# Fitting a minibinder to an acidic surface of guanylate kinase

This site on a Paenibacillaceae guanylate kinase posed a mixed chemical problem. A nonpolar helical patch lay beside an exposed strand edge, with carboxylates scattered around both. A binder had to cover the hydrocarbon while offering partners to the polar groups it shielded from water.

Target sequence: MSKLLLVSGVSGSGKTVIMREIMNNEFVSFTTREPRVGEIHGKDYFFITKEEFQDLHDGGKLVEMTEYSDNYYGLTKQEVNTKLSIGDTFFICDFNGMKQIKKMYPESISIFFYCEKEEVEANMRDRGDSEDNIAKRLRTYDEEITNLIHYDYVVTNKRGNIEEAIQDVKDILEV

Starting 72-residue minibinder: NEKEEELKEKYAEKIVEIFEKGIKKAKKTDNKTLKRREKNLKKEKKATDDEFVKLILEVMLETVMSVLKANQ

Backbone model:
């Protein structure tokens, strides 16, 4: 039976890299944003109009949606069901997204990828983030950590030990 | 530490509600899955040096263990 993993975690926790080592079956979200150079419809996003997005919303077709920079982003029931028919899949989302999808897919598995505050700071500096951006991220870190109590599992990714985190997810999945 | 104790006190009443909701959810979960969660939470609790995260993990673990014990 195919499993849906709902994956959250702090920035710099390595959650995307870890999940892509385990699963290659990913959702394609819908967006009203114009494609950027190099983005491909049906691969990066389904790029649609605001009217088309409104039709999805009004038709009750969305399991999760958000608004960002005057554009909408959404995941459909059809996309979830299609990808689950192929195999195990994951969705990277924030806490609110996890709650929305859990309501509709109560059998889904939620994982919080934990990384210590000092490691988040170091990772952001290594990739050249400004001190202002680091400060903003650290302010949300404390709130994000309080949300971890609502997840089914926790996985720590320490710098230089990504293989252990991968194995922990495999153990959670029984693979 | 004083920061951790302030956060704990601020959320004390909320922690009880969260624990009670966690128990309700865990009662709907099969024992094989609960034992897997227990193993994961014990490992992660030992792995962290952050006292506040350790407290959160302890509450999560107590939820799972209470239901496993009741099912025996």
């Amino acid at each position: 039976m195919s499993k849906l993993l709902l994956v959250s975690g702090v920035s710099g926790s390595g959650k995307t890299v870890i999940m892509r080592e385990i699963m290659n079956n990913e959702f394609v979200s819908f967006t009203t944003r114009e494609p950027r150079v190099g983005e491909i419809h049906g691969k990066d996003y389904f790029f649609i109009t605001k009217e088309e997005f409104q039709d999805l919303h009004d038709g009750g077709k969305l399991v999760e949606m958000t608004e960002y920079s005057d554009n909408y982003y959404g995941l459909t029931k059809q996309e979830v069901n299609t990808k689950l028919s192929i195999g195990d899949t994951f969705f990277i989302c924030d806490f609110n997204g996890m709650k929305q999808i859990k309501k509709m897919y109560p059998e889904s598995i939620s994982i919080f990828f934990y990384c210590e505050k000092e490691e988040v700071e170091a990772n952001m500096r290594d990739r050249g983030d400004s001190e202002d951006n680091i400060a903003k991220r650290l302010r949300t870190y404390d709130e994000e950590i309080t949300n971890l109590i609502h997840y089914d599992y926790v996985v720590t990714n320490k710098r230089g030990n990504i293989e252990e985190a991968i194995q922990d997810v495999k153990d959670i999945l029984e693979v | 530490n004083e920061k951790e104790e302030e956060l704990k006190e601020k959320y004390a009443e909320k922690i009880v509600e969260i624990f009670e909701k966690g128990i309700k959810k865990a009662k709907k979960t099969d024992n094989k899955t609960l034992k897997r969660r227990e193993k994961n939470l014990k490992k992660e609790k030992k792995a962290t040096d952050d006292e506040f995260v350790k407290l959160i993990l302890e509450v999560m673990l107590e939820t799972v263990m209470s239901v496993l014990k009741a099912n025996q």

Every structure and outcome here reflects a computational prediction, and none was measured at the bench.

At the start, binder helix 2 ran along target residues D152 to T156, while helix 3 and I18 of helix 1 covered the patch around target I149. Each round mutated the best design so far, called the parent sequence. All mutations were in the binder.

## Round 1: R37Q+E44R

R37Q+E44R underperformed in silico, leaving the parent sequence unchanged. On helix 2, Q37 still touched target Y153 but lacked arginine's salt bridge to D152. R44 paired with target D168, relieving a repulsion, but gave up glutamate's hydrogen bonds to T156. Binder R36 also lost its salt bridge to target E174. The new contacts apparently could not repay these losses.

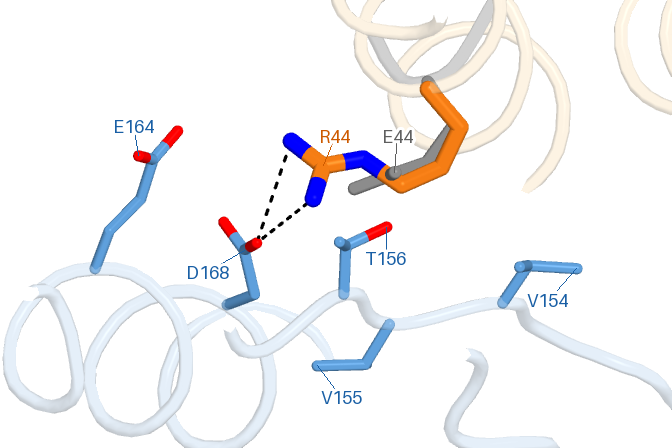
E44R beside target V154, T156 and D168, with the old side chain gray, the new one orange and target residues blue. Each close-up shows one of several predicted models, with close polar atoms joined by dashes; only those that persist from model to model count as bonds in the text.

## Round 2: R37F+M60F

R37F+M60F brought a large predicted loss and was dropped. The binder could no longer be placed reliably, so there were no new contacts to read. Phenylalanine could not reproduce R37's salt bridge to target D152, and a rigid ring may have fitted poorly where flexible M60, on helix 3, had met target L148 and I149.

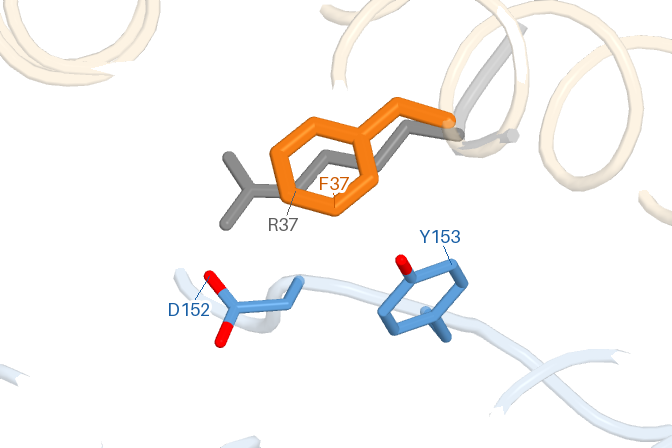
R37F near target D152 and Y153, with the variant laid onto the earlier design's pose.

## Round 3: I18L+I56L

I18L+I56L was predicted to be harmless, though the parent sequence stayed. Both side chains kept their size but shifted their branch point. L18 retained target I149 and lost H150, while L56 on helix 3 retained target L148 and lost I145 and I149. The patch seemed to accept some rearrangement of equal nonpolar bulk.

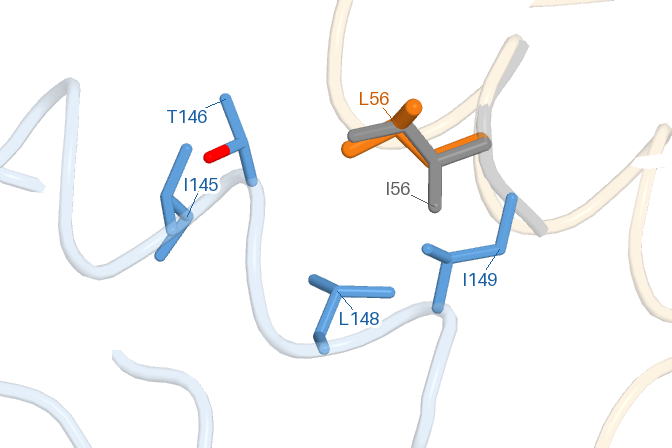
I56L with target I145, L148 and I149.

## Round 4: I56V+L57A

With I56V+L57A, the modelled interface deteriorated sharply, and the pair was discarded. Binder I56 had rested against target I145, L148 and I149, and L57 against V154. Shortening both left no dependable binding geometry, plausibly because helix 3 no longer filled the space between the target's helix and strand.

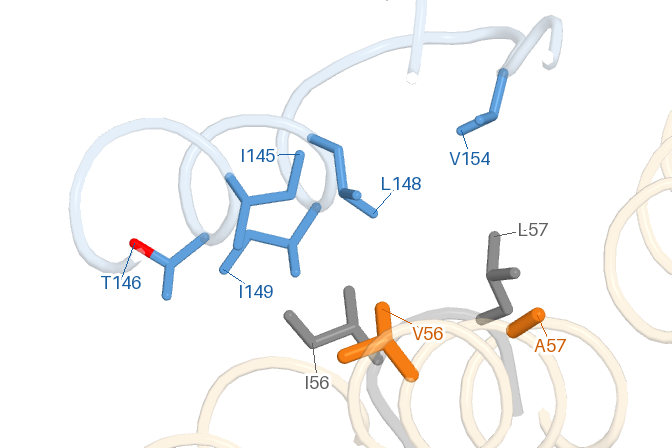
I56V+L57A facing target I145, L148, I149 and V154.

## Round 5: R37L+D50N

R37L+D50N was predicted to be severely damaging and went no further. No trustworthy placement emerged. Leucine removed the charge that had paired with target D152, whereas D50, in a binder loop, had only grazed target Y114. That made position 37 the likelier cause, although it was never mutated alone.

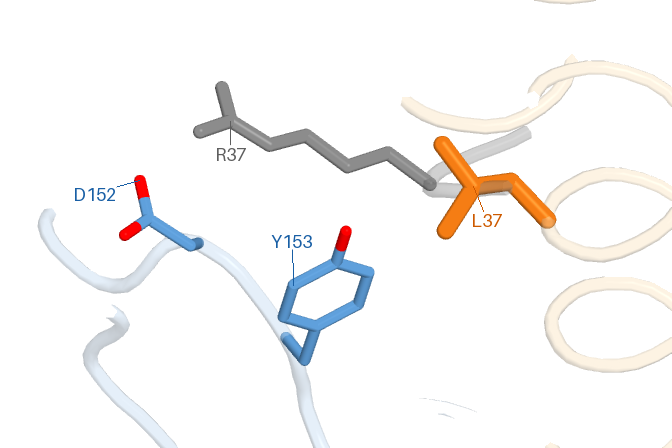
R37L next to target D152 and Y153.

## Round 6: I18F+D50N

I18F+D50N gave a predicted gain and became the parent sequence. F18 met the same target residues as isoleucine, I149 and H150, with a broader surface. N50 merely brushed target Y114 and E116, but nearby binder T48 gained a hydrogen bond to E116, and binder D49 no longer held its charge close to that glutamate. Fuller packing, a less acidic loop or both may have helped. The presence of D50N here also strengthened the case against R37L in round 5.

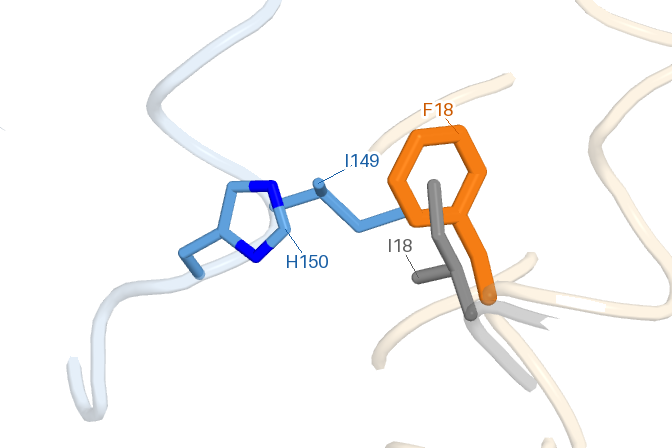
I18F alongside target I149 and H150.

## Round 7: E2L+V53T

E2L+V53T left the modelled interface about level and was not kept. On helix 1, L2 made glancing contact with target D142, where glutamate had had no steady partner. On helix 3, T53 preserved valine's contact with target Y114 and added a hydrogen bond, which perhaps only repaid the cost of taking a hydroxyl out of water.

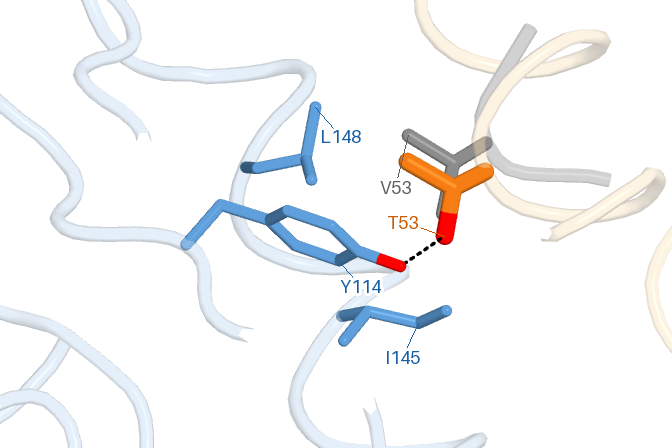
V53T with target Y114, I145 and L148.

## Round 8: R36I+N50M

R36I+N50M underperformed badly in silico, so the parent sequence stood. On helix 2, R36 had lain against target Y153 and I172 and formed a salt bridge with E174. Isoleucine removed that reach and charge, while methionine put a greasy chain in the loop near target E116. With no reliable model of the complex, the contacts could not say which mattered.

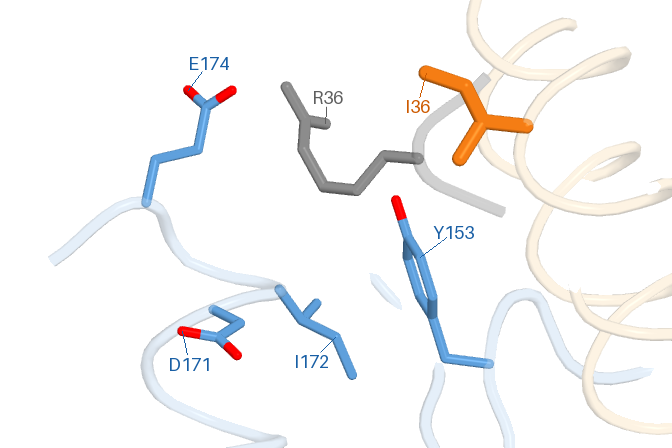
R36I near target Y153, I172 and E174, with the variant superimposed on the earlier design's pose.

## Round 9: R36V+E44Q

R36V+E44Q was predicted to be tolerated, without displacing the parent sequence. V36 lost target I172 and E174 but touched Y153 and V175, so arginine's salt bridge was dispensable in this setting. Q44 kept the hydrogen bonds to target T156 and, since an amide can donate as well as accept, replaced the repulsion with D168 by a hydrogen bond. A gain at 44 may have offset a loss at 36.

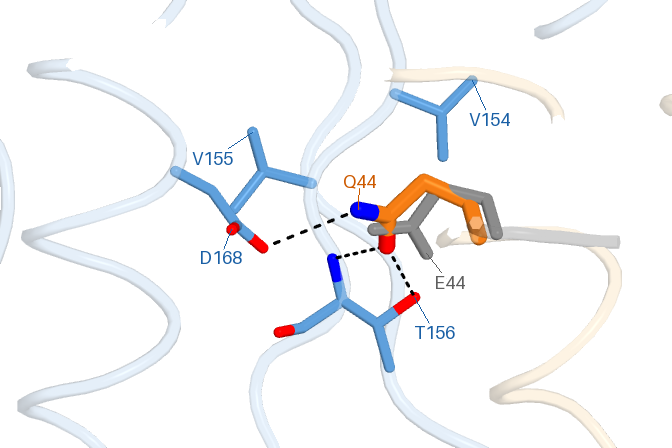
E44Q beside target V154, V155, T156 and D168.

## Round 10: L41Y+E44Q

The modelled interface improved with L41Y+E44Q, and both mutations entered the parent sequence. L41 on helix 2 had lacked a steady partner, whereas tyrosine reached target D152 and hydrogen-bonded to its backbone. Q44 again bonded to target T156 and D168, and binder K43 again settled against E164 and D168. Binder A47 also gained contact with target T156. Helix 2 seemed more fully engaged along the strand, though neither mutation was tested alone.

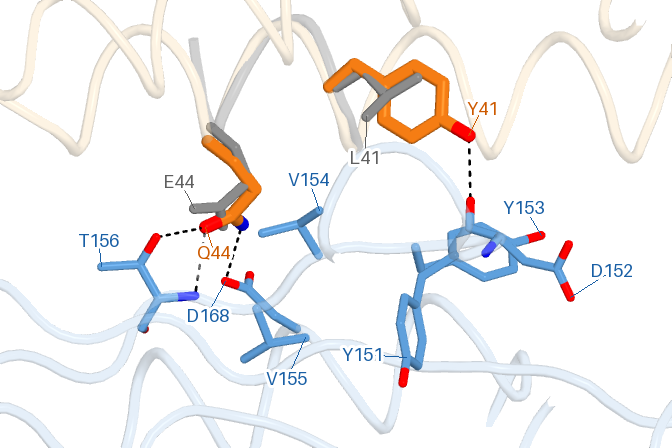
L41Y+E44Q along target Y151 to T156, with D168.

## Round 11: R36K+E51A

R36K+E51A produced neither a predicted gain nor a loss and was set aside. K36 kept target Y153 and I172, exchanging the E174 salt bridge for hydrogen bonds to the backbone of I172 and E174, apparently a fair trade. Binder K32 also lost its salt bridge to E174. Position 51 on helix 3 had no lasting target contact in either form.

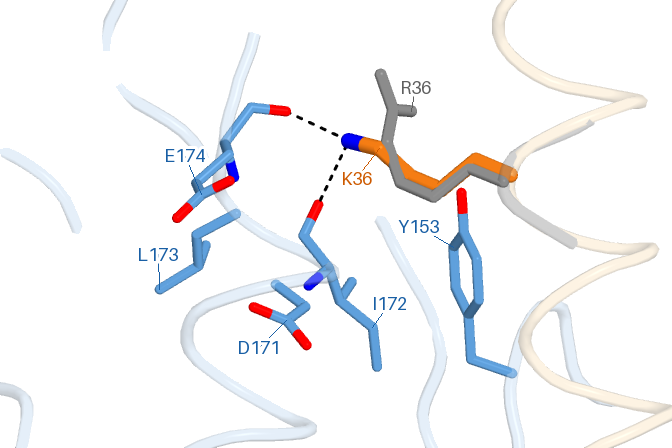
R36K among target Y153, I172 and E174.

## Round 12: R36K+A47K

R36K+A47K roughly matched the parent sequence in silico and was not adopted. Binder K36 and K32 behaved as in round 11. At the end of helix 2, K47 preserved alanine's contacts with target T156 and K158, adding a hydrogen bond to the T156 backbone and salt bridges to E164 and D168. Binder K43 already served those acids, which may explain why another lysine added little.

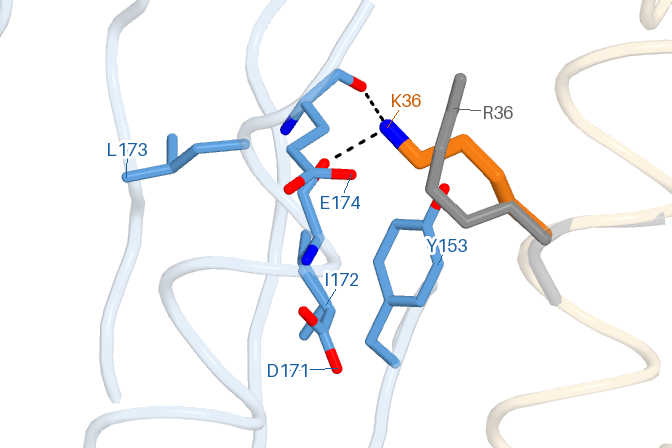
R36K with target Y153 and D171 to E174.

## Round 13: V16A+K25R

V16A+K25R, both on helix 1, was predicted to be harmless but was not carried forward. Position 16 made no consistent contact before or after. K25 had paired with target D152 in the starting design but no longer did, and arginine restored that salt bridge. With binder R37 already engaging D152, it may have been redundant.

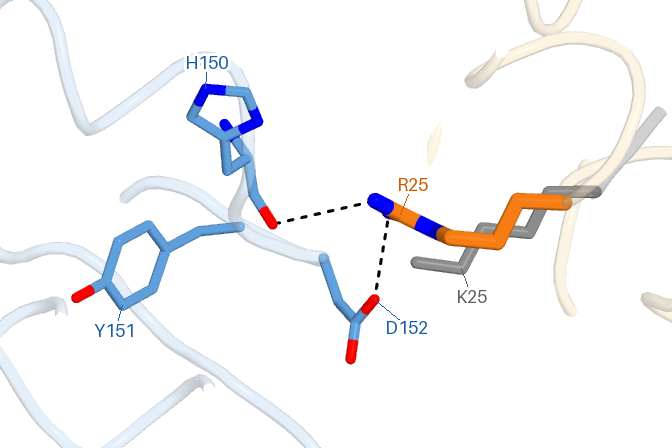
K25R near target H150, Y151 and D152.

## Round 14: K25R+R36K

With K25R+R36K the modelled interface held steady, as did the parent sequence. This time R25 only skimmed target I149 and H150, suggesting that its salt bridge was easily lost. K36 again swapped a salt bridge for backbone hydrogen bonds. New contacts from binder L7 and K10 to target D142 and E143, respectively, brought no net benefit.

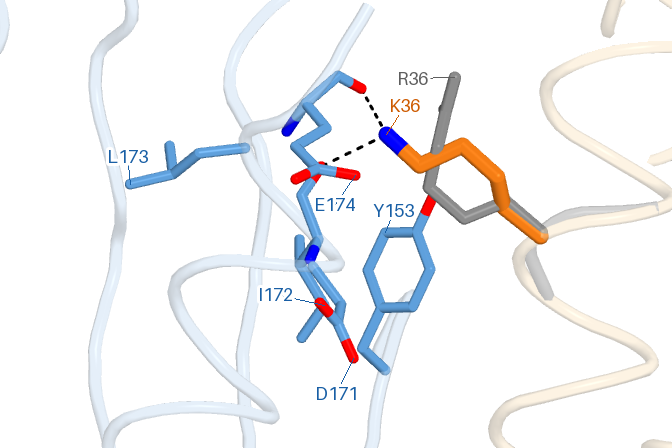
R36K facing target Y153, I172 and E174.

## Round 15: K32H+Y41H

K32H+Y41H made no appreciable difference in silico and was not retained. On helix 2, H32 replaced the salt bridge to target E174 with a hydrogen bond and close contact. H41 kept tyrosine's hydrogen bond to the backbone of target D152 but lost its packing. Histidine's polar ring seemed an adequate substitute at both sites.

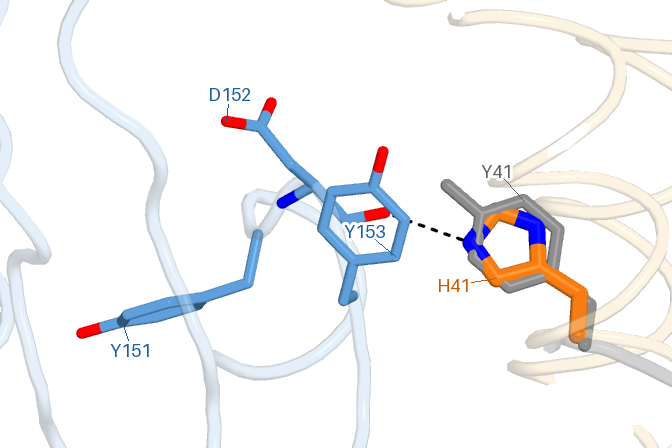
Y41H beside target Y151, D152 and Y153.

## Round 16: F18M+Y41F

F18M+Y41F was predicted to be tolerated, and the parent sequence remained. F18 had by now been touching only target I149, while methionine reached H150 as well. Without the hydroxyl, F41 lost the backbone hydrogen bond but leaned against target D152 and Y153. Taken with round 15, this suggested that a ring at 41 could serve through either packing or hydrogen bonding.

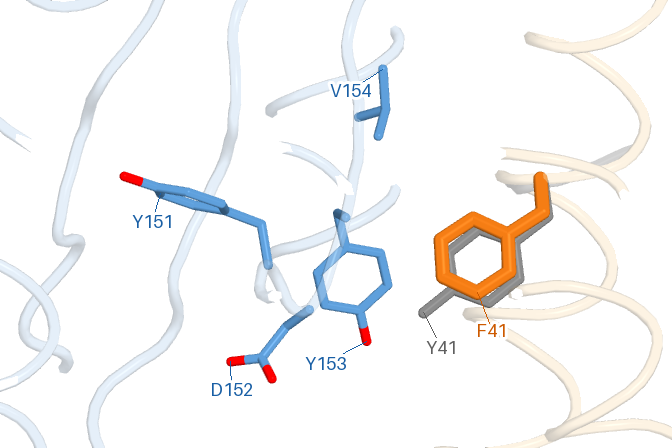
Y41F with target Y151 to V154.

## The resulting design

The best design came from round 10. It carried I18F+L41Y+E44Q+D50N, outperformed the start in silico and had a confidently predicted interface.

Final sequence: NEKEEELKEKYAEKIVEFFEKGIKKAKKTDNKTLKRREKNYKKQKKATDNEFVKLILEVMLETVMSVLKANQ

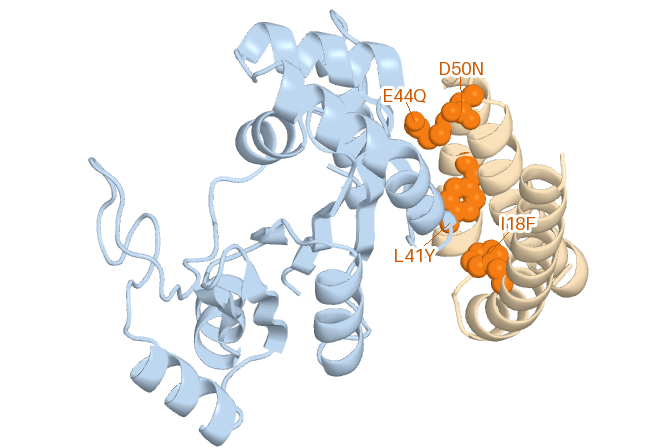
The whole final complex, with the target pale blue, the binder pale orange and side chains that differ from the start as orange spheres.

## What this target wants from a binder

The predictions favored a polar helix 2 matched to the target's strand and its surrounding acids. That meant R37 opposite target D152, N40 bonded to the V154 backbone, K43 paired with E164 and D168, and a neutral amide at 44 linking T156 and D168. An aromatic ring suited position 41, and a less acidic loop suited the neighborhood of target E116. These preferences were inferred from paired mutations and, for the untested N40 and K43, from contacts alone.

Over target L148, I149 and V154, the models favored substantial nonpolar side chains at binder positions 18, 56, 57 and 60. Position 18 accepted several shapes, and 56 accepted leucine. At the other edge of the site, position 36 accepted lysine, or valine alongside E44Q.

The predictions argued against replacing R37, since every variant without it underperformed, and against shortening I56 and L57 together. E44R, M60F, R36I and N50M each appeared only in a losing pair and remained suspect. Extra salt bridges to acids that already had partners brought no predicted gain.